Biochemist: The target is a protein adenylyltransferase, with this sequence: MSLYDEVVRQKEAIRRLAAARGAVNIRLFGSVILGEETPESDLDILVEFKPGTSLLDHSALIHDLEDLLGRKVDVLSEKGLHWAVRDRILQEAVPL

The starting antibody Fv is: VH: QITLKESGPTLVKPTQTLTLTCTFSGFGKASSGDADSWIRQPPGKALEWLASIWRTGLKAYNPSLKSRLTVTKDTSKNQVVLTMTNMDPVDTATYYCARFQLGGYAYWGQGTLVTVSS VL: DIQMTQSPSSLSTSVGDRVTITCRASQDVSDELAWYQQKPGKAPKLLIYDADTLQSGVASRFSGSGSGTDFTFTISSLQPEDVATYFCQQNRKPPDTFGQGTKLEIK

Folding the sequences together gives this model.
């Protein structure tokens, strides 16, 4: 089972954990979308955090998703993307 | 907690090449959206962004200085290195390394003053 | 390059006063604007990012607002430890640019 297939299988749990931390609009990007992941690759997830969320919510979401998936997870905020990477990540990202 | 520390020469002569190293310590690697960056501040003046490097190997440089700058990253040593060629007295500044995270430069080194003088 | 213009350039006021500093971007930066505090001889400290989001561990008397080109930074009740220079910074368009700063002092 590919990492992509496992993530899709868990999509409702991922959405529930994200919602609990104020995160919506969950998207995947990076090696998992390209089929280029290795056992050591992070799972790259892009979210939109609702107003009033904090760094603690961001850190908690990473922890929750790593516990669920048994893999390192990288969570990016759409609003906080640097201009150098913004267009590439937004174009690459695929809705979960 | 992450900490950053700049190291390198504090005095260089005009035309010499400056090499500065930023050593990171603390938890975890940068996220794929985070950048390790060099920013300088001439005495009494505004901060000036120089260069950034992402985990993916993507690099970005200040266009006004691009021909003089090189940034590299050694993940095994937790180091980011800035090289700046053809130094001039106007390049005298405090040089900071910093990490861009979640919409801002959230972590900074203490800075190192580099003086360029004959 | 996007120019970041701060007003005022310096400000002297009393403990307990409300402080307001403005930042104007020469082009639309959406809400991708940060505010920093810098004390003499120290590195900048991030206070606010995305125009209005308070960084973790930062006192709640600091706040930010605005979008597009006009941004405001507020200290609701000035404390003695807030003596510093404050800058804005945009990360919407290349290159990243910083304001010249506002020096805040206590009378």
């Amino acid at each position: 089972m590919s990492l992509y297939d496992e993530v899709v299988r868990q999509k409702e749990a991922i959405r529930r954990l994200a919602a609990a931390r104020g995160a919506v609009n969950i998207r995947l990007f990076g090696s998992v979308i390209l089929g280029e992941e290795t056992p050591e690759s992070d799972l790259d997830i892009l979210v939109e955090f609702k107003p009033g969320t904090s760094l603690l919510d961001h850190s908690a979401l990473i922890h929750d998703l790593e516990d669920l998936l048994g893999r390192k997870v990288d969570v990016l905020s759409e609003k906080g993307l640097h201009w150098a990477v913004r267009d590439r990540i937004l174009q690459e990202a695929v809705p979960l | 907690q992450i900490t950053l520390k700049e190291s390198g020469p504090t005095l260089v002569k005009p035309t010499q090449t400056l090499t500065l190293t930023c050593t990171f310590s603390g938890f975890g690697k940068a996220s794929s959206g985070d950048a390790d960056s060099w920013i300088r501040q001439p005495p009494g003046k505004a901060l000036e962004w120089l260069a950034s490097i992402w985990r993916t190997g993507l690099k970005a440089y200040n266009p006004s200085l691009k021909s003089r700058l090189t940034v590299t990253k050694d993940t095994s040593k937790n180091q980011v290195v800035l090289t700046m060629t053809n130094m001039d007295p106007v390049d005298t500044a405090t040089y900071y390394c910093a990490r861009f995270q979640l919409g801002g430069y959230a972590y900074w080194g203490q800075g190192t003053l580099v003086t360029v003088s004959s | 390059d996007i120019q970041m213009t701060q007003s005022p350039s310096s400000l002297s006021t009393s403990v307990g006063d409300r402080v307001t500093i403005t930042c104007r971007a020469s082009q639309d930066v959406s809400d991708e604007l940060a505010w920093y505090q810098q004390k003499p001889g120290k590195a900048p400290k991030l206070l606010i990012y995305d125009a209005d989001t308070l960084q973790s561990g930062v006192a709640s008397r600091f706040s930010g607002s605005g979008s597009g080109t006009d941004f405001t930074f507020t200290i609701s009740s000035l404390q003695p430890e807030d003596v510093a220079t404050y800058f804005c910074q945009q990360n919407r368009k290349p290159p990243d640019t910083f304001g010249q700063g506002t020096k805040l002092e206590i009378k």

Structural biologist: All the structures and binding effects we discuss are computed predictions, and none is a measurement.

Biochemist: The first round is L:P94L, numbering sequentially along each chain, with H: for heavy, L: for light and no prefix for the target. L:Pro94, in CDR-L3, rests against Trp83. How does leucine fare?

Structural biologist: It is inferior by the score, so the starting design remains the parent, meaning the best so far. The variant has no reliably modelled pose, which leaves the cause unclear.

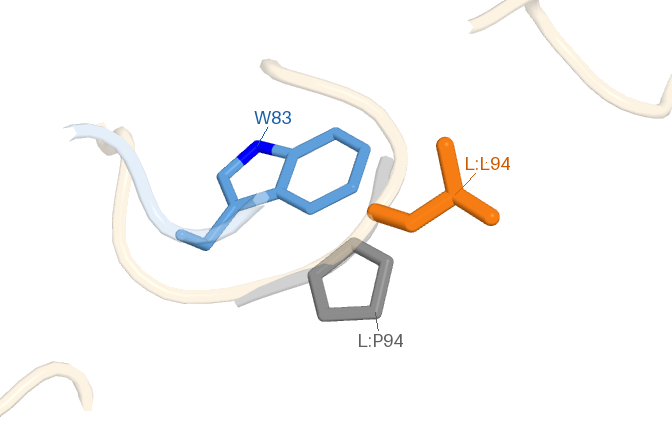
L:P94L beside Trp83, with the old side chain gray, the new one orange and the target blue. Each close-up shows one of several predicted models, with close polar atoms joined by dashes; a bond that most other predictions lack is treated as absent in the text.

Biochemist: H:Leu102, in CDR-H3, lies against the helix residues Leu55 and His58. What does H:L102T do?

Structural biologist: Predicted binding is about the same, and the parent stays. Threonine only grazes His58 and Gly80, suggesting that the leucine's hydrophobic contact contributes little.

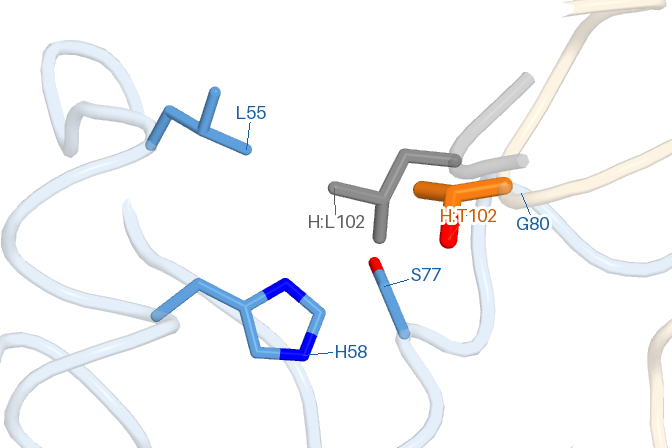
H:L102T with target Leu55, His58, Ser77 and Gly80.

Biochemist: And H:S32A? This CDR-H1 serine hydrogen-bonds to Asp74 through both backbone and side chain.

Structural biologist: It scores about level with the parent and is not kept. Alanine retains the backbone bond and packs against Phe29, which may offset losing the hydroxyl.

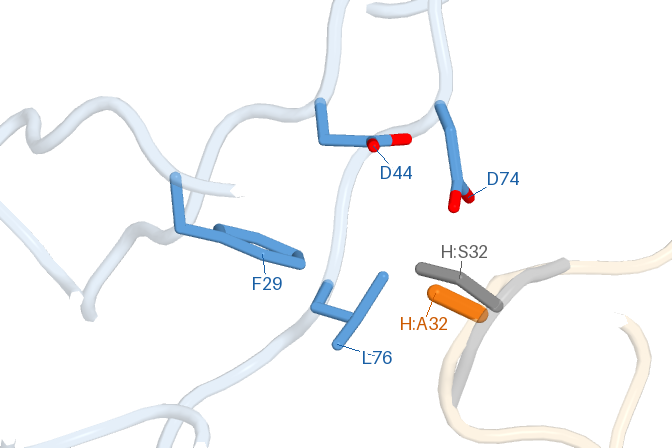
H:S32A among target Phe29, Asp44, Asp74 and Leu76.

Biochemist: L:P94E returns to the proline against Trp83. What happens with glutamate?

Structural biologist: It is predicted to strengthen binding, and this variant becomes the parent. Glutamate also lies against Trp83. Its methylenes may cover the ring while its charged tip stays in water, an option leucine lacks, but the contacts alone don't explain the gain.

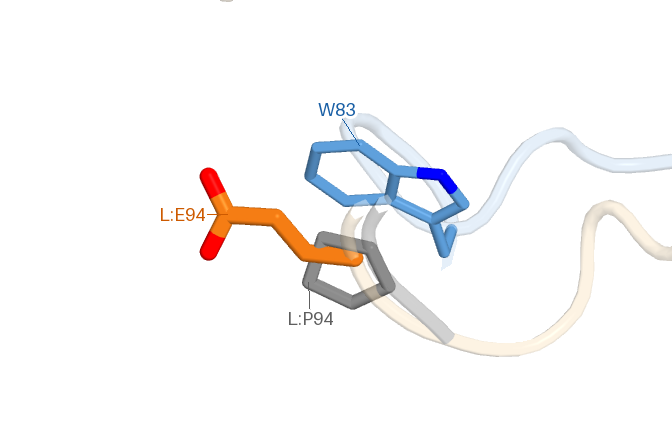
L:P94E next to target Trp83.

Biochemist: Next, H:S32V comes with L:K93H. The serine bonds to Asp74, while L:Lys93 just brushes Trp83.

Structural biologist: The score hardly moves, so neither is retained. Valine trades the Asp74 bonds for nonpolar contact with Phe29 and Leu76, perhaps an even exchange. Histidine stays at the fringe of Trp83.

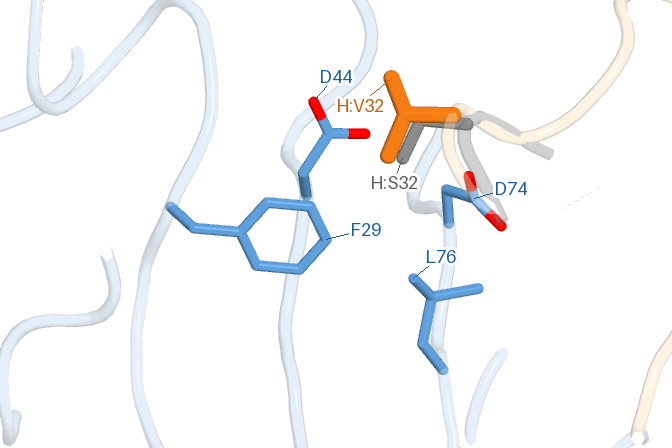
H:S32V with target Phe29, Asp44, Asp74 and Leu76.

Biochemist: What about L:D50N with L:E94K? L:Asp50, in CDR-L2, sits against Lys79, and L:Glu94 against Trp83.

Structural biologist: Together they leave predicted binding much as it is, and the parent stands. Each new residue keeps the same partner. Tolerance of the charge reversal suggests that a long side chain with a polar tip matters more at L:94 than the sign of its charge.

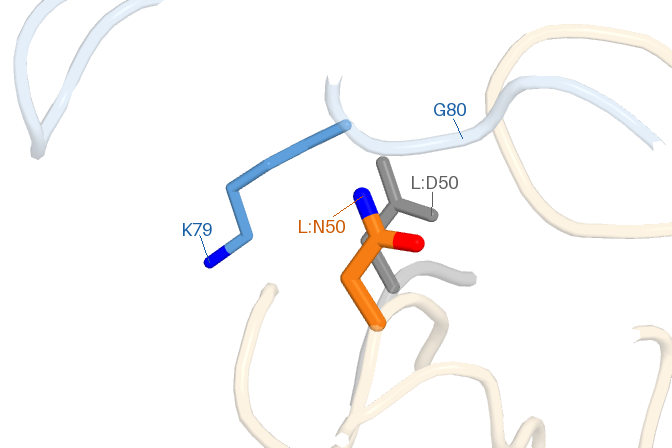
L:D50N near target Lys79 and Gly80.

Biochemist: Now take H:W54V with L:D31E. H:Trp54, in CDR-H2, covers His82, Ala84 and Val85, and L:Asp31, in CDR-L1, forms a salt bridge with Lys79.

Structural biologist: The pair roughly ties with the parent and is set aside. Glutamate preserves the bridge, valine reaches only Val85, and H:Arg55 loses its bridge to Asp44. New contacts may compensate: H:Ala35 meets His82, H:Ala60 meets Trp83, and H:Tyr105 hydrogen-bonds to His82.

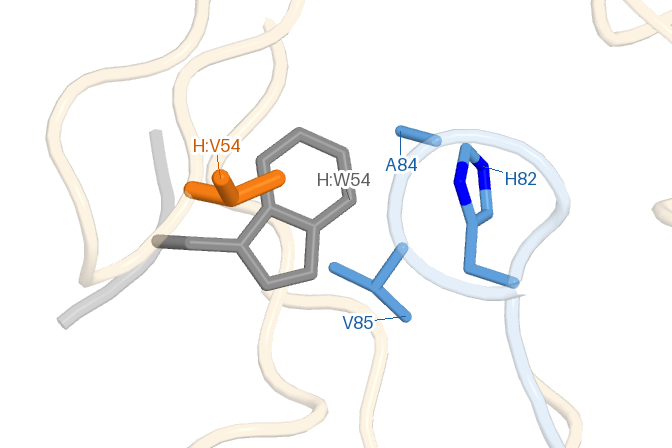
H:W54V beside target His82, Ala84 and Val85.

Biochemist: How do H:T56D and L:E32N fare together? H:Thr56 scarcely reaches Arg88, and L:Glu32 has a salt bridge to Arg86.

Structural biologist: This variant is superior by the score, and both mutations enter the parent. H:Asp56 forms a salt bridge with Arg88 on a target helix. L:Asn32 gives up the Arg86 bridge and hydrogen-bonds to the backbone of Lys79. Either new interaction could account for the gain, since neither mutation appears alone.

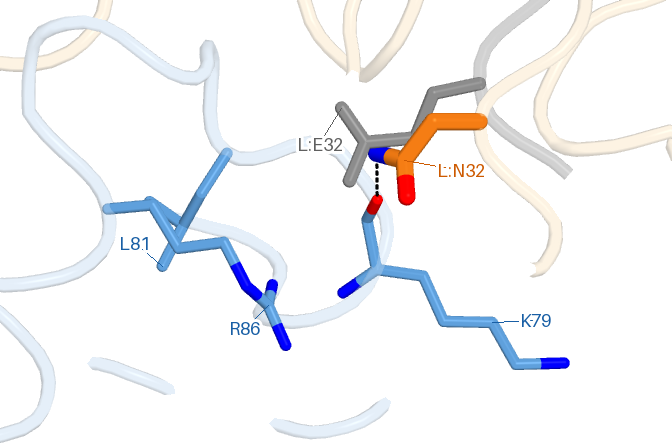
L:E32N with target Lys79, Leu81 and Arg86.

Biochemist: Then comes H:Q101V with L:D96M. H:Gln101 has no consistent target contact, while L:Asp96, in CDR-L3, lies against His82 and hydrogen-bonds to it and to Trp83.

Structural biologist: They are predicted to weaken binding greatly, so both are dropped. No dependable pose emerges. Methionine cannot reproduce the carboxylate's hydrogen bonds, which is the likelier cause, though the heavy-chain mutation may contribute.

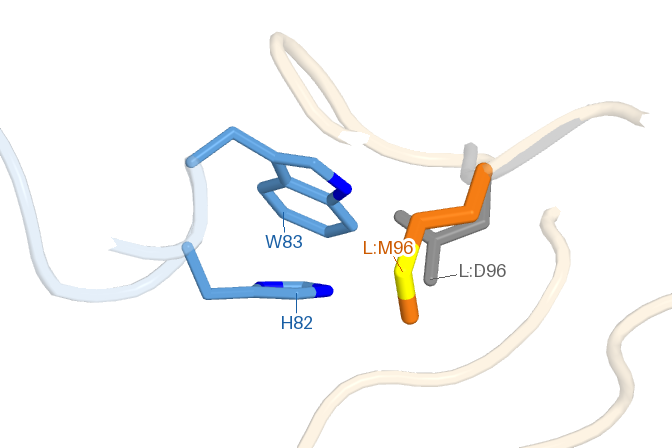
L:D96M by target His82 and Trp83, with the variant laid onto the parent's pose.

Biochemist: L:K93R changes the lysine that skims Trp83. Does arginine make a difference?

Structural biologist: Hardly any by the score, and lysine stays. Arginine has the same charge and the same marginal contact, so this side chain probably does little at the interface.

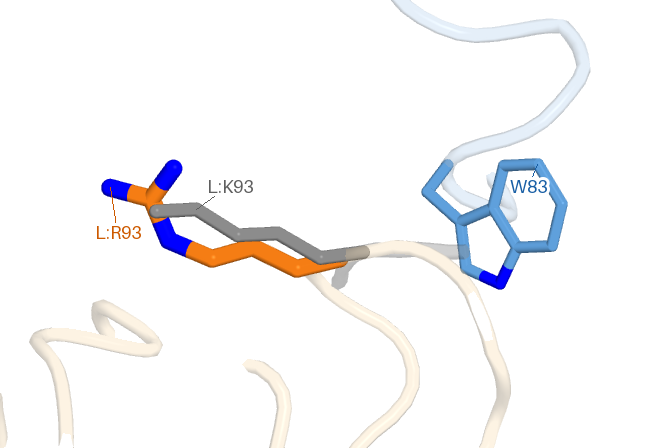
L:K93R near target Trp83.

Biochemist: What of L:E94V with L:D96S? The glutamate rests on Trp83, and the aspartate bonds to His82 and Trp83.

Structural biologist: The result is far inferior by the score, and the parent is unchanged. The complex cannot be modelled with confidence. Serine may be too short to replace the aspartate's bonds, and valine removes the polar tip at L:94, so both could be costly.

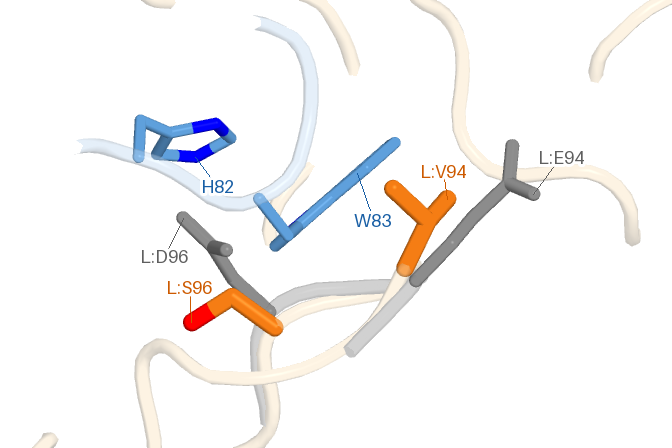
L:D96S and L:E94V by target His82 and Trp83, with the variant superimposed on the parent's pose.

Biochemist: H:G33N puts a side chain on a CDR-H1 glycine that only grazes Leu76. What follows?

Structural biologist: Binding is predicted to strengthen, and asparagine is carried forward. It packs against Leu76 and Leu81 and hydrogen-bonds to the backbone of Gly80 and His82, so it probably fills a gap while satisfying the loop's polar groups.

Elsewhere, H:Leu58 meets Ala84, L:Asn32 bonds to the Leu81 backbone, and L:Asp52 bridges to Lys79. The backbone bond from H:Gly103 to Gly80 and the bridge from L:Asp31 to Lys79 are lost.

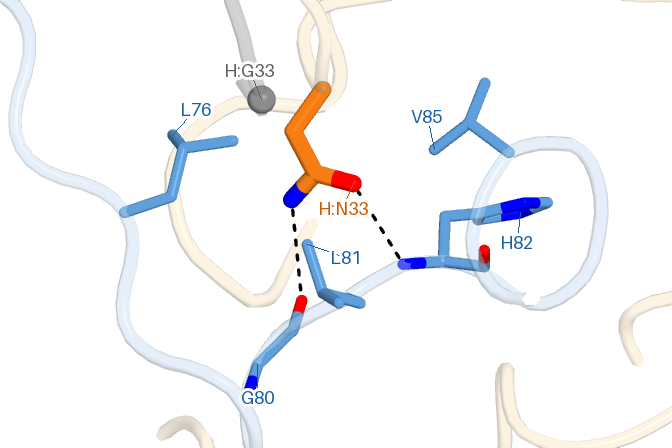
H:G33N among target Leu76, Gly80, Leu81, His82 and Val85.

Biochemist: H:N33L replaces that loop-bonding asparagine, together with L:D31E at the aspartate still touching Lys79. How does that compare?

Structural biologist: By the score it is far inferior, and neither is kept. Leucine contacts Phe29, Leu76 and Ile89, but its side chain cannot hydrogen-bond. The pose shifts, H:Ser32 loses its contact with Phe29, and H:Arg55 loses its Asp44 bridge. L:Glu31 still touches Lys79 and is tolerated in its earlier pairing, so suspicion falls mainly on losing the amide.

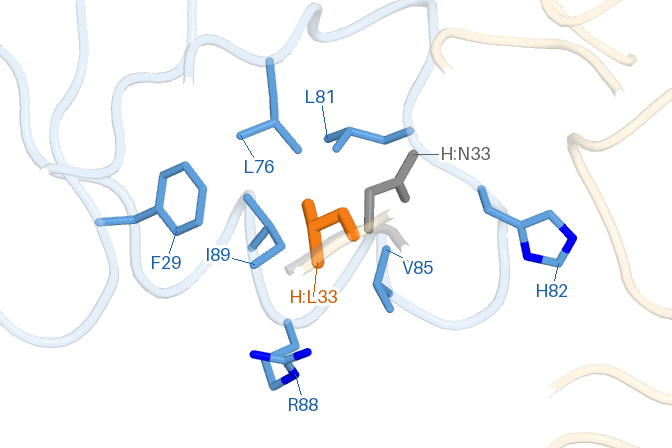
H:N33L with target residues including Phe29, Leu76, Leu81, His82 and Ile89.

Biochemist: In the current parent, H:Leu102 leans on His58. What does H:L102N give?

Structural biologist: There is no appreciable change in predicted binding, so leucine remains. Asparagine makes only glancing contact with Leu55, His58 and Gly80. As with threonine, close packing on this helix seems dispensable.

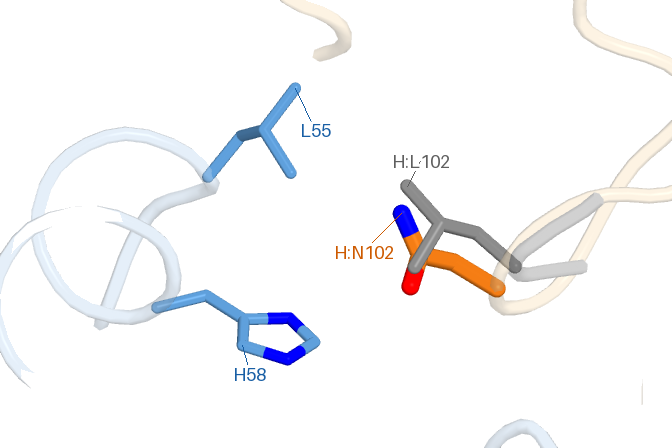
H:L102N beside target Leu55 and His58.

Biochemist: And L:D31W, which swaps the aspartate against Lys79 for a large aromatic residue?

Structural biologist: It scores much like the parent and is not adopted. Tryptophan also lies against Lys79, suggesting that this position has room to spare and no need for a negative charge.

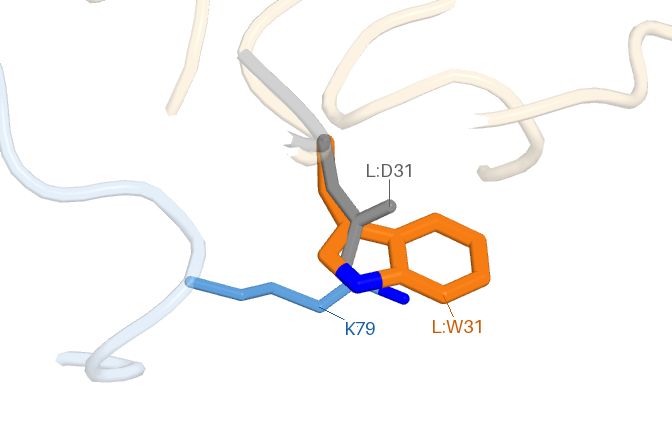
L:D31W next to target Lys79.

Biochemist: Next is H:S32A with L:D31S. H:Ser32 now packs against Phe29, and L:Asp31 against Lys79.

Structural biologist: The combination is superior by the score and becomes the parent. H:Ala32 keeps the Phe29 contact and adds a backbone hydrogen bond to Asp74, while L:Ser31 hardly reaches Lys79. Alanine alone is neutral in the starting design, so the gain could reflect its changed surroundings, the light-chain serine, or both.

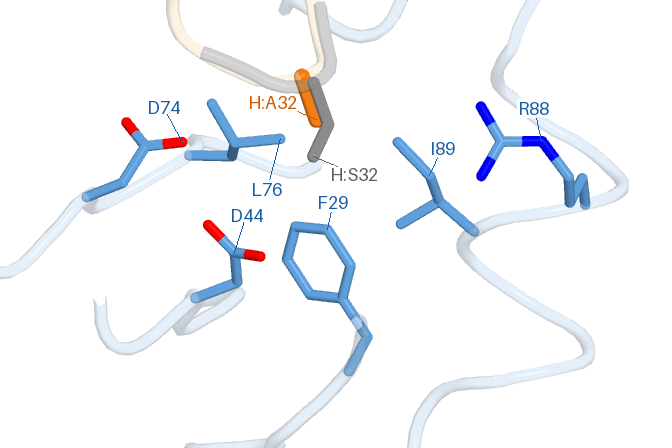
H:S32A with target residues including Phe29, Asp74 and Leu76.

Biochemist: H:Arg55, in CDR-H2, forms salt bridges with the strand residues Asp44 and Asp74. What happens with H:R55K?

Structural biologist: Predicted binding holds about steady, and arginine stays. Lysine makes no persistent target contact, so the contacts don't explain the tie. Perhaps a positive charge near this acidic patch is enough.

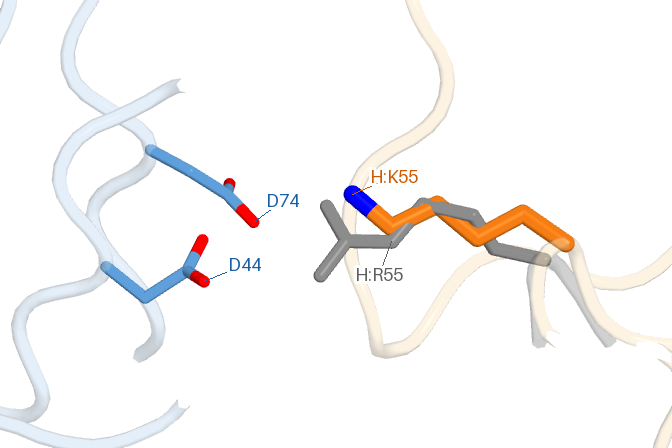
H:R55K near target Asp44 and Asp74.

Biochemist: How about L:D52Q with L:D96W? L:Asp52 bridges to Lys79, and L:Asp96 bonds to His82 and Trp83.

Structural biologist: That pair is predicted to weaken binding sharply, so the parent stands. There is no trustworthy pose to inspect. Tryptophan probably crowds the site as well as removing the carboxylate, though losing the charge at L:52 may also matter.

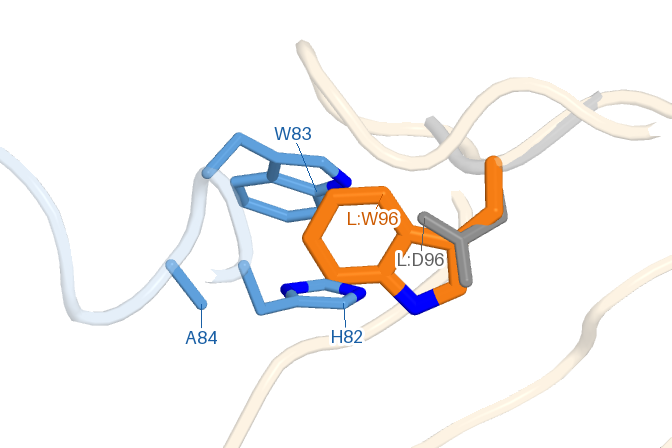
L:D96W by target His82, Trp83 and Ala84, with the variant placed in the parent's pose.

Biochemist: Which design ranks highest overall?

Structural biologist: The one carrying H:S32A, H:G33N, H:T56D, L:D31S, L:E32N and L:P94E. It is far superior to the start by the score, and its interface is predicted with confidence. Its sequence is: VH: QITLKESGPTLVKPTQTLTLTCTFSGFGKASANDADSWIRQPPGKALEWLASIWRDGLKAYNPSLKSRLTVTKDTSKNQVVLTMTNMDPVDTATYYCARFQLGGYAYWGQGTLVTVSS VL: DIQMTQSPSSLSTSVGDRVTITCRASQDVSSNLAWYQQKPGKAPKLLIYDADTLQSGVASRFSGSGSGTDFTFTISSLQPEDVATYFCQQNRKEPDTFGQGTKLEIK

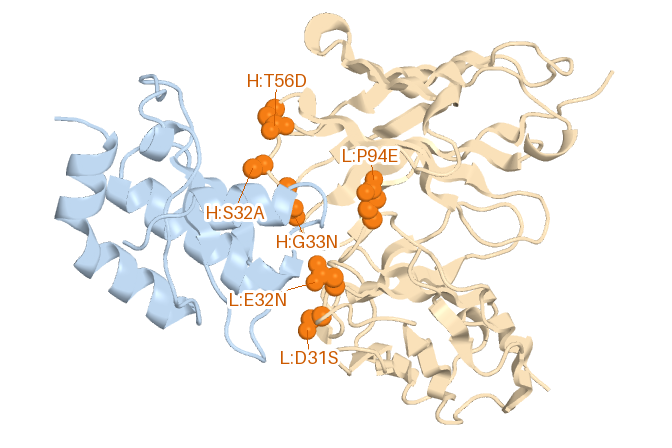
The whole final complex, with the target pale blue, the binder pale orange and side chains that differ from the start as orange spheres.

Biochemist: So what does this target want from a binder?

Structural biologist: The predictions favor hydrogen bonds to the stretch from Lys79 to Trp83. Asparagine at H:33 bonds to its backbone, and aspartate at L:96 engages His82 and Trp83. Around them, H:Trp49, H:Trp54 and H:Phe100 supply aromatic packing, though valine at H:54 is tolerated in one pairing. Beside Trp83, L:94 does best with a long, polar-tipped side chain.

They also favor two pairs whose members share the credit: aspartate at H:56, facing Arg88, with asparagine at L:32, and alanine at H:32 with serine at L:31. Positions H:102 and L:93 are permissive, and H:55 accepts lysine for arginine.

The predictions argue against leucine at L:94 and, on the evidence of paired mutations, against leucine at H:33 or replacing L:Asp96. Where a polar side chain bonds to this target loop, hydrophobic bulk is expected to be a poor substitute.